# A nanobody against carbon monoxide dehydrogenase subunit G

Our target was carbon monoxide dehydrogenase subunit G from Metallosphaera, or possibly one domain of it. The site combined a largely nonpolar helical stretch with a neighbouring strand and loops.

Here is the target: MSKIGGVEKVRDNDKAMTFLSDYRNLLECIPGVRRMESGRFVVEASIGPMRVELSGEVKEHKVTGRQVTNLMEVLGPGLTLVIKTIVEVGDNELNWSADYDISGALAKALQNTIGREAERVSRQIISCTVSKINAK

And here is the starting nanobody: QVKLQQSGGGLVQPGGSLRLSCAASESISSIDLMGWYRQAPGNQRELVATIVRGRYPLYADSVKGRFTISRDNAKNTVYLQMNNLEPGDTAVYYCNLIVEDSSGVYLDYWGQGTQVTVSS

Folding the sequences together gives this model.
Amino acid sequence: MSKIGGVEKVRDNDKAMTFLSDYRNLLECIPGVRRMESGRFVVEASIGPMRVELSGEVKEHKVTGRQVTNLMEVLGPGLTLVIKTIVEVGDNELNWSADYDISGALAKALQNTIGREAERVSRQIISCTVSKINAK
Amino acid sequence: QVKLQQSGGGLVQPGGSLRLSCAASESISSIDLMGWYRQAPGNQRELVATIVRGRYPLYADSVKGRFTISRDNAKNTVYLQMNNLEPGDTAVYYCNLIVEDSSGVYLDYWGQGTQVTVSS
């Protein structure tokens, strides 16, 4: 179990909440996403020297007040990622954290790079999200 | 405890081919991952090709289209066919097997390594 998080600036709290309330907006920010349908998606991801096709599914996306909780499961050959993300919006800030667990034989084989890649991708998703929230 | 014996390798000219073999002392039909890594001097060992659960071949971008991984369960052997070799493929090549034990822990077994040298 690994944890990352941060605080990002947003210009409009209501726009941030509206954007985050639709999980499809988060899925569109996944680098390499190729197909999205009803909470399921396909991603071509680069992990170390390999390109791996992954299949993801949003298991839960819950809005409570100004907090959004998202649970995703992402699968590949010999690879399972479970990620829980919590985002809270207030005072023109987006406070986020993500807990994730990566397992499987391919995760073991790529153990030297997979954690760093997971963090890099997570930060790219947040950057894309904030940029779209703050557009115009 | 699984023992792995590698064979193949050697010196070839650019554009040449080699086939690496890795024979396991026990059945490989239940192996979670079988693969080939390589390590050039001064670098970390990197995954080059793998078969996940005997069904899903994956390749590093640097070798895709040139290398082919395969297995023969009857001989408990995994192979790496390397075609159109380049000087950048020069490295020690290691075969690797990953097995999940009864406690859900992934264990890995390594072959002894074999040198592949592609003359510049």

I number each chain sequentially, without an antibody scheme. All structures here were computed, and every verdict on binding is a prediction from a modelled interface, not a measurement.

At the start, the binder's L33, I98 and Y106 lay against the target helix around A105, and its Y37 hydrogen-bonded to the backbone of target A109. Binder V52 and Y56 met target P77, L58 met target L106, and L47 met target M50 and L110. Binder A60 and D61 sat beside target P49, with D61 forming a salt bridge to target R51.

A script chose the swaps, all in the binder, and applied each set to the best design so far, which I'll call the baseline.

## The CDR loops around the helix and P77

We began with D32→N/Y56→N, and the modelled complex appeared far less stable than the baseline. In CDR1, D32 had only grazed target A105, while Y56 in CDR2 had rested on target P77. The variant had no reliable pose. Aromatic rings stack well on proline, so losing the tyrosine is a plausible cause, though not an isolated one.

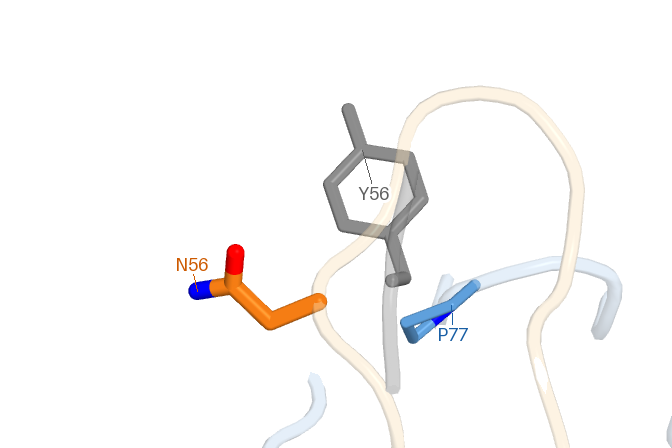
Y56→N beside target P77, overlaid on the earlier pose, with the old side chain gray, the new one orange and target residues blue. In every panel, a dashed line is a polar contact in that particular model; a bond that most other predictions lack is treated as absent in the text.

Carrying S29→R/V99→E, the binder formed a stronger predicted interaction than the baseline. Neither position, in CDR1 and CDR3 respectively, touched the target consistently before or after, so the contacts don't explain it. This became the baseline.

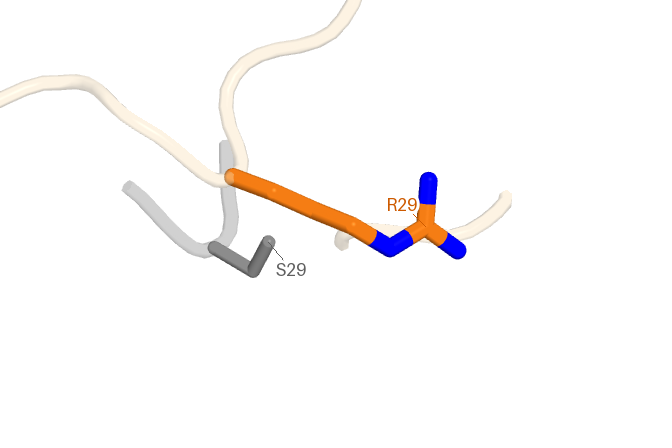
S29→R, with no target residue near enough to draw.

Versus that baseline, the L33→F/R55→T variant was predicted to be much the weaker binder. L33 in CDR1 had nestled against target A105, L106 and A109, and R55 in CDR2 had leaned on target P77. No dependable pose remained. Alanines let a partner come close to a helix, and phenylalanine may have been the wrong shape for that space.

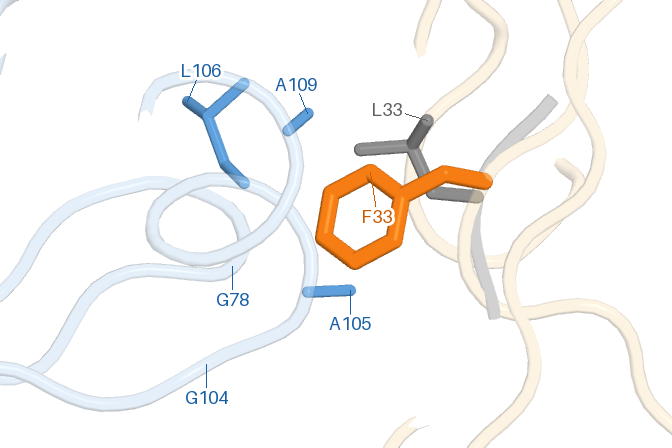
L33→F overlaid on the earlier pose, near target A105, L106 and A109.

Next, L33→I/V52→Y/Y106→Q strongly disfavored binding in the model, which found no convincing placement. The swaps changed the branching at position 33, enlarged the CDR2 valine against target P77, and removed a CDR3 ring that had covered target G104, A105 and K108 and hydrogen-bonded to the G104 backbone. Any of these could have been responsible.

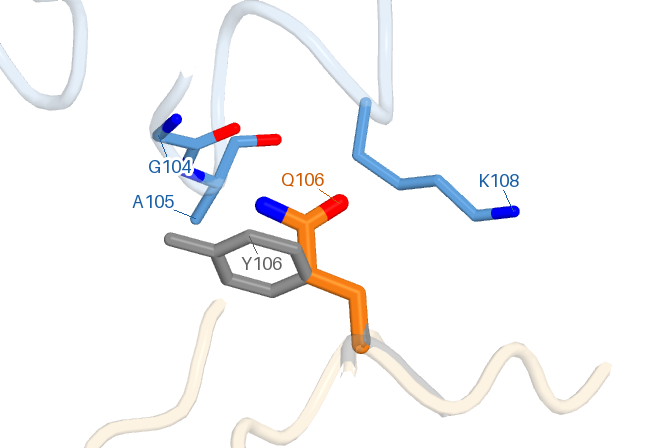
Y106→Q overlaid on the earlier pose, with target G104, A105 and K108.

Predicted binding by the D32→G/L58→Y variant trailed the baseline badly, and its pose was uncertain. Both original residues made only light contact in this baseline, D32 with target A105 and CDR2's L58 with target M50, P77 and L106. Glycine could have loosened CDR1, or tyrosine could have fitted poorly among those nonpolar neighbours.

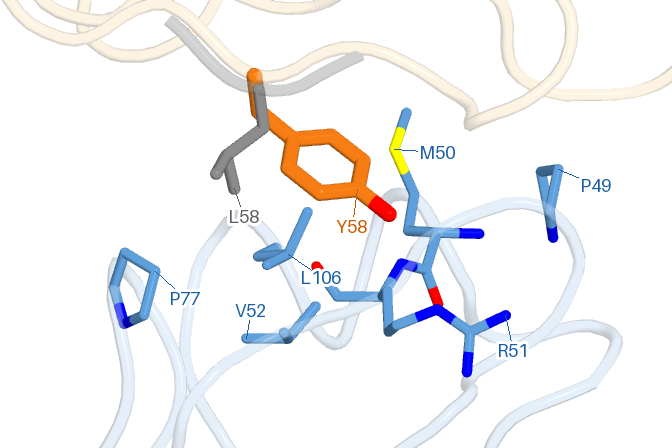
L58→Y overlaid on the earlier pose, among target M50, P77 and L106.

With P57→L/L107→I, predicted binding improved. Neither position, in CDR2 and CDR3 respectively, held a steady contact before or after, but their neighbours changed. Binder Y56 settled on target P77 as R55 left it, L58 packed against target L106, and D108 gained a salt bridge to target K108. I would infer a subtle repositioning of the loops. Both swaps were carried forward.

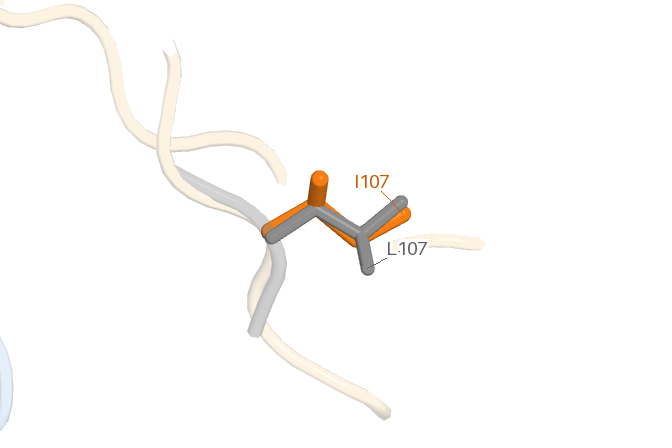
L107→I, with no target residue within drawing range.

## The nonpolar patch around target L106

Carrying Y56→S/L58→F, the complex appeared far less stable in the model and had no trustworthy pose. These CDR2 residues had covered target P77 and L106, respectively. Serine offers a proline little surface, and a rigid phenyl ring cannot copy leucine's shape, so both contacts may have suffered.

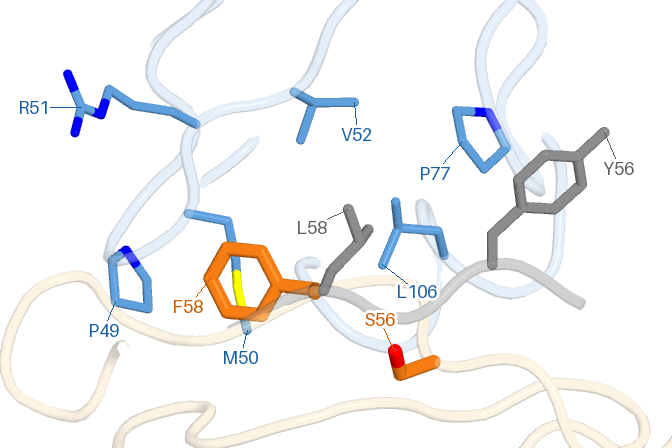
Y56→S/L58→F overlaid on the earlier pose, near target M50, P77 and L106.

The binder with D32→S/L33→V/D108→N formed a far weaker predicted interaction, with no settled pose. The swaps replaced a glancing contact with target A105, shortened the leucine lying on the helix, and removed the CDR3 charge paired with target K108. Valine may have lacked the reach, but this step cannot separate that from the other changes.

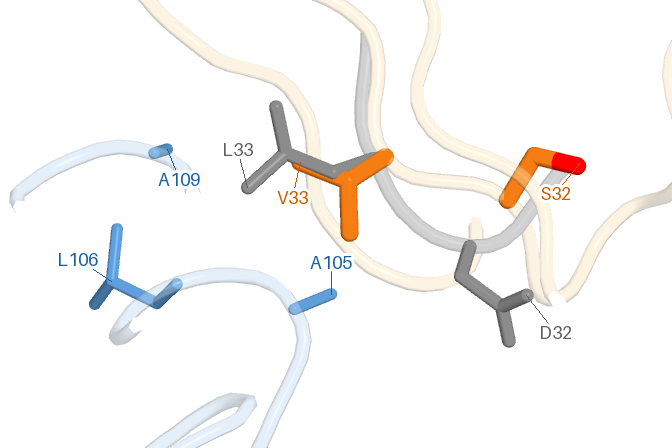
D32→S/L33→V overlaid on the earlier pose, facing target A105, L106 and A109.

Versus the baseline, L33→S/L58→Y was predicted to make a much weaker binder. Both leucines had packed against target L106, and the variant could not be placed with confidence. Larger, smaller, differently branched and polar residues had now all fared badly at binder position 33. That suggested a close fit for leucine, although other swaps always came along.

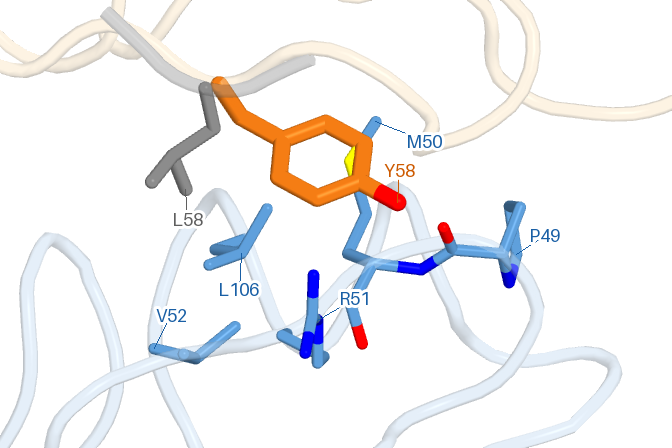
L58→Y overlaid on the earlier pose, near target M50, V52 and L106.

## The rim and the far end of the helix

In the model, M34→I/R53→D/V105→E favored binding. These positions, one in each CDR, had made no steady contact. Afterwards only D53 reached the target, brushing G78, while binder I98 gained packing on target A105. The swaps also made the binder more negative, which might suit a site bearing R51 and K108, but no single swap can take the credit. This became the baseline.

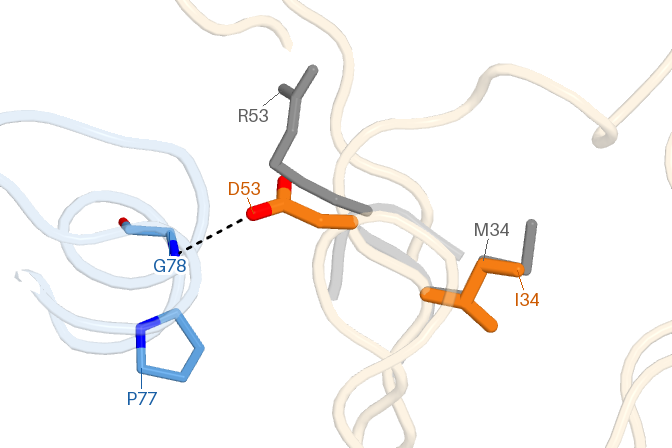
M34→I/R53→D, with target P77 and G78.

Predicted binding by the Y106→H/D108→H variant resembled that of the baseline. In CDR3, H106 still covered target G104, A105 and K108, and its backbone hydrogen-bonded to that lysine. H108 traded the salt bridge for packing on the same lysine and a hydrogen bond to its backbone. A smaller ring evidently could serve, and the salt bridge seemed replaceable. The baseline stayed.

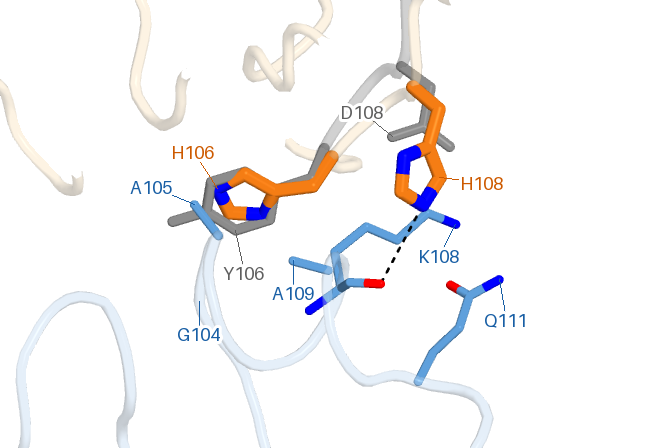
Y106→H/D108→H beside target G104, A105 and K108.

With T50→L/Y59→E/I98→F, predicted binding weakened. In CDR2, L50 packed on target M50 where threonine had only grazed it, and E59 lost tyrosine's faint touch on target P49. In CDR3, F98 kept target K108 and A109 but lost A105. Despite some new packing elsewhere, binder L33 and Y37 both lost target A109, including the hydrogen bond. The added bulk may have nudged the helix away.

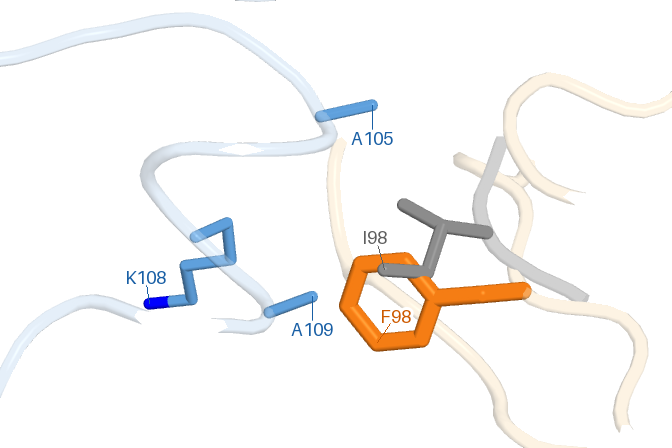
I98→F against target A105, K108 and A109.

## CDR2 between the strand and the P77 loop

Carrying V52→W/L58→A/D108→Y, the modelled complex appeared far less stable and lacked a credible pose. Tryptophan replaced the small valine on target P77, alanine cut back the leucine on target L106, and tyrosine removed the salt bridge to target K108. Crowding in one place and a gap in another would be a reasonable guess.

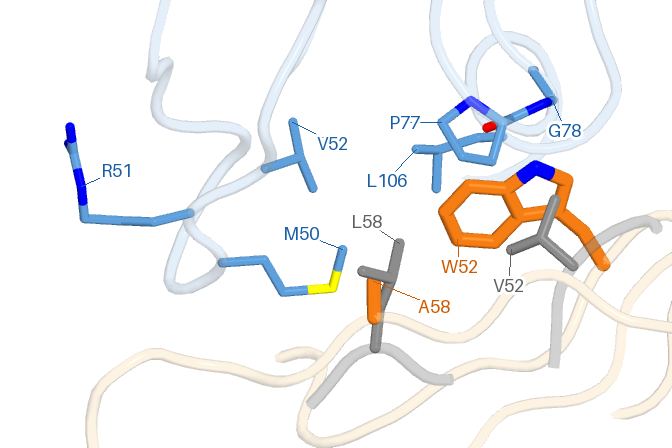
V52→W/L58→A near target P77, G78 and L106.

With V52→I/D53→Q, the binder's predicted interaction matched the baseline's. I52 kept target P77 and also reached L106, while Q53 brushed target G78 as aspartate had. Binder L58 picked up target V52, and Y37 lost its packing on target A109 but kept the hydrogen bond. There seemed to be room for a slightly larger aliphatic residue, but the swaps were not retained.

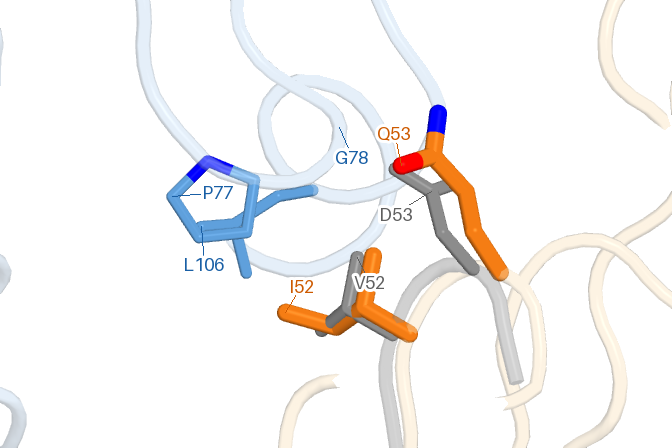
V52→I/D53→Q with target P77, G78 and L106.

Versus the baseline, T50→W/V52→I/L58→M was predicted to be a far weaker binder. W50 spread across target M50, L106, A109 and L110, I52 again met target P77 and L106, and M58 left target L106 for M50 and V52. Binder L33 and Y37 lost target A109, hydrogen bond included. Since I52 had just been tolerated, I would suspect the other swaps. Both enlargements at binder position 50 had now coincided with losing that grip on the helix.

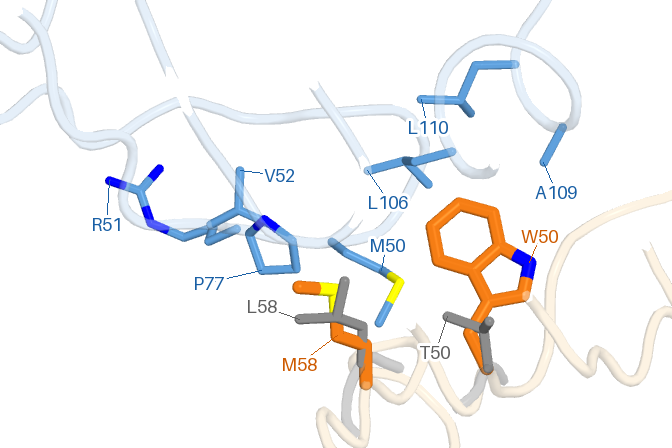
T50→W/L58→M among target M50, V52, L106, A109 and L110.

V52→H/D53→Q disfavored binding in the model. H52 packed on target P77 and G78 and hydrogen-bonded to the G78 backbone, but Q53 no longer held a contact and binder L33 lost target A109. Only position 52 differed from V52→I/D53→Q, so histidine suited it less well than isoleucine, despite the new hydrogen bond. Perhaps the ring shifted the binder along the site.

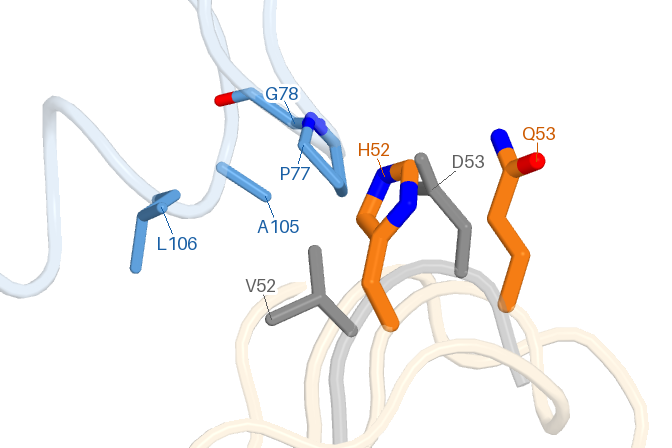
V52→H/D53→Q near target P77, G78 and L106.

## Along the helix and outside the contact surface

Predicted binding by the L58→F/Y106→S variant fell far behind the baseline. F58 touched target M50, V52 and P77 as well as L106. S106 kept only target K108, while binder E100 moved onto G104 and A105 and hydrogen-bonded to the A105 backbone. Those additions apparently could not make up for the missing ring, a poor fit at position 58, or both.

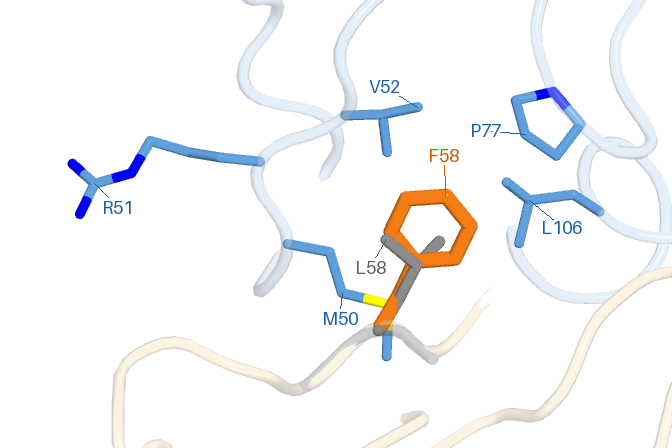
L58→F among target M50, V52, P77 and L106.

With R29→L/I34→L/E99→R, predicted binding held steady. These CDR1 and CDR3 positions had no lasting target contact in either form. Even a charge reversal was tolerated here, so the earlier gains probably did not depend on those exact side chains. The baseline was unchanged.

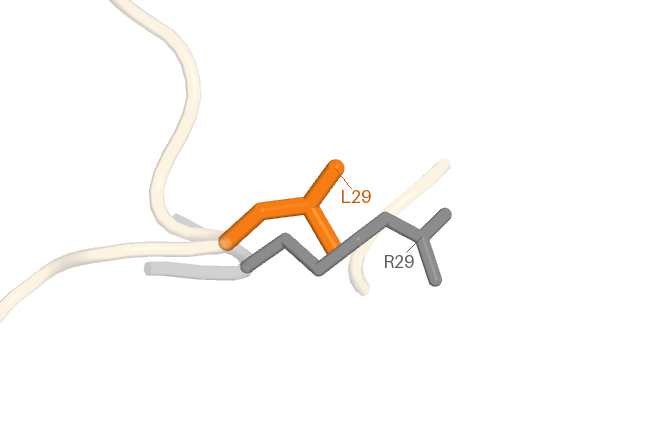
R29→L, with no target residue close enough to show.

## What the target wants

The best design carried S29→R/M34→I/R53→D/P57→L/V99→E/V105→E/L107→I. It had a confidently modelled interface and was predicted to bind far better than the start.

Here is its sequence: QVKLQQSGGGLVQPGGSLRLSCAASESIRSIDLIGWYRQAPGNQRELVATIVDGRYLLYADSVKGRFTISRDNAKNTVYLQMNNLEPGDTAVYYCNLIEEDSSGEYIDYWGQGTQVTVSS

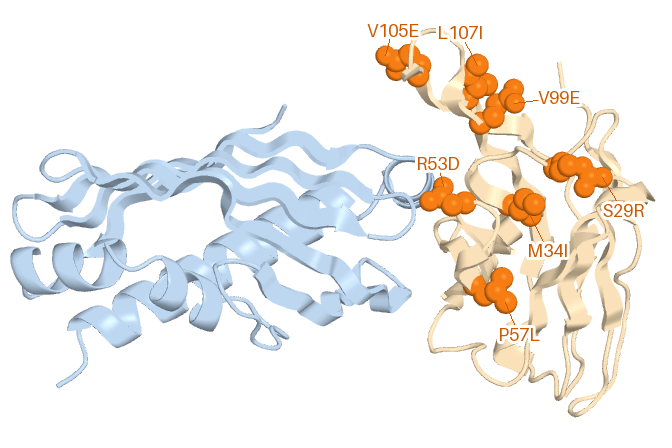
The whole final complex, with the target pale blue, the binder pale orange and side chains that differ from the start as orange spheres.

The predictions favored keeping the original contact residues, and every gain came from swaps around them. On the helix, that meant leucine at binder positions 33 and 58 against target L106, with I98 alongside. It also meant a ring, tyrosine or histidine, at binder position 106 over target G104, A105 and K108. Binder D108 paired with that lysine, though histidine served in the double swap. Target P77 was best met by binder Y56 and a compact valine or isoleucine at position 52.

The binder's framework supplied the rest and was never varied: Y37 on the backbone of target A109, L47 on target M50 and L110, A60 on target P49, and D61 paired with target R51.

The predictions argued against bulk at binder position 50, rings at 52, small polar residues at 56, and replacing either leucine, though these lessons came from combined swaps. Above all, they favored preserving the hold on target A109. Whenever a modelled pose lost binder L33's contact there, predicted binding fell, whatever contacts had been added.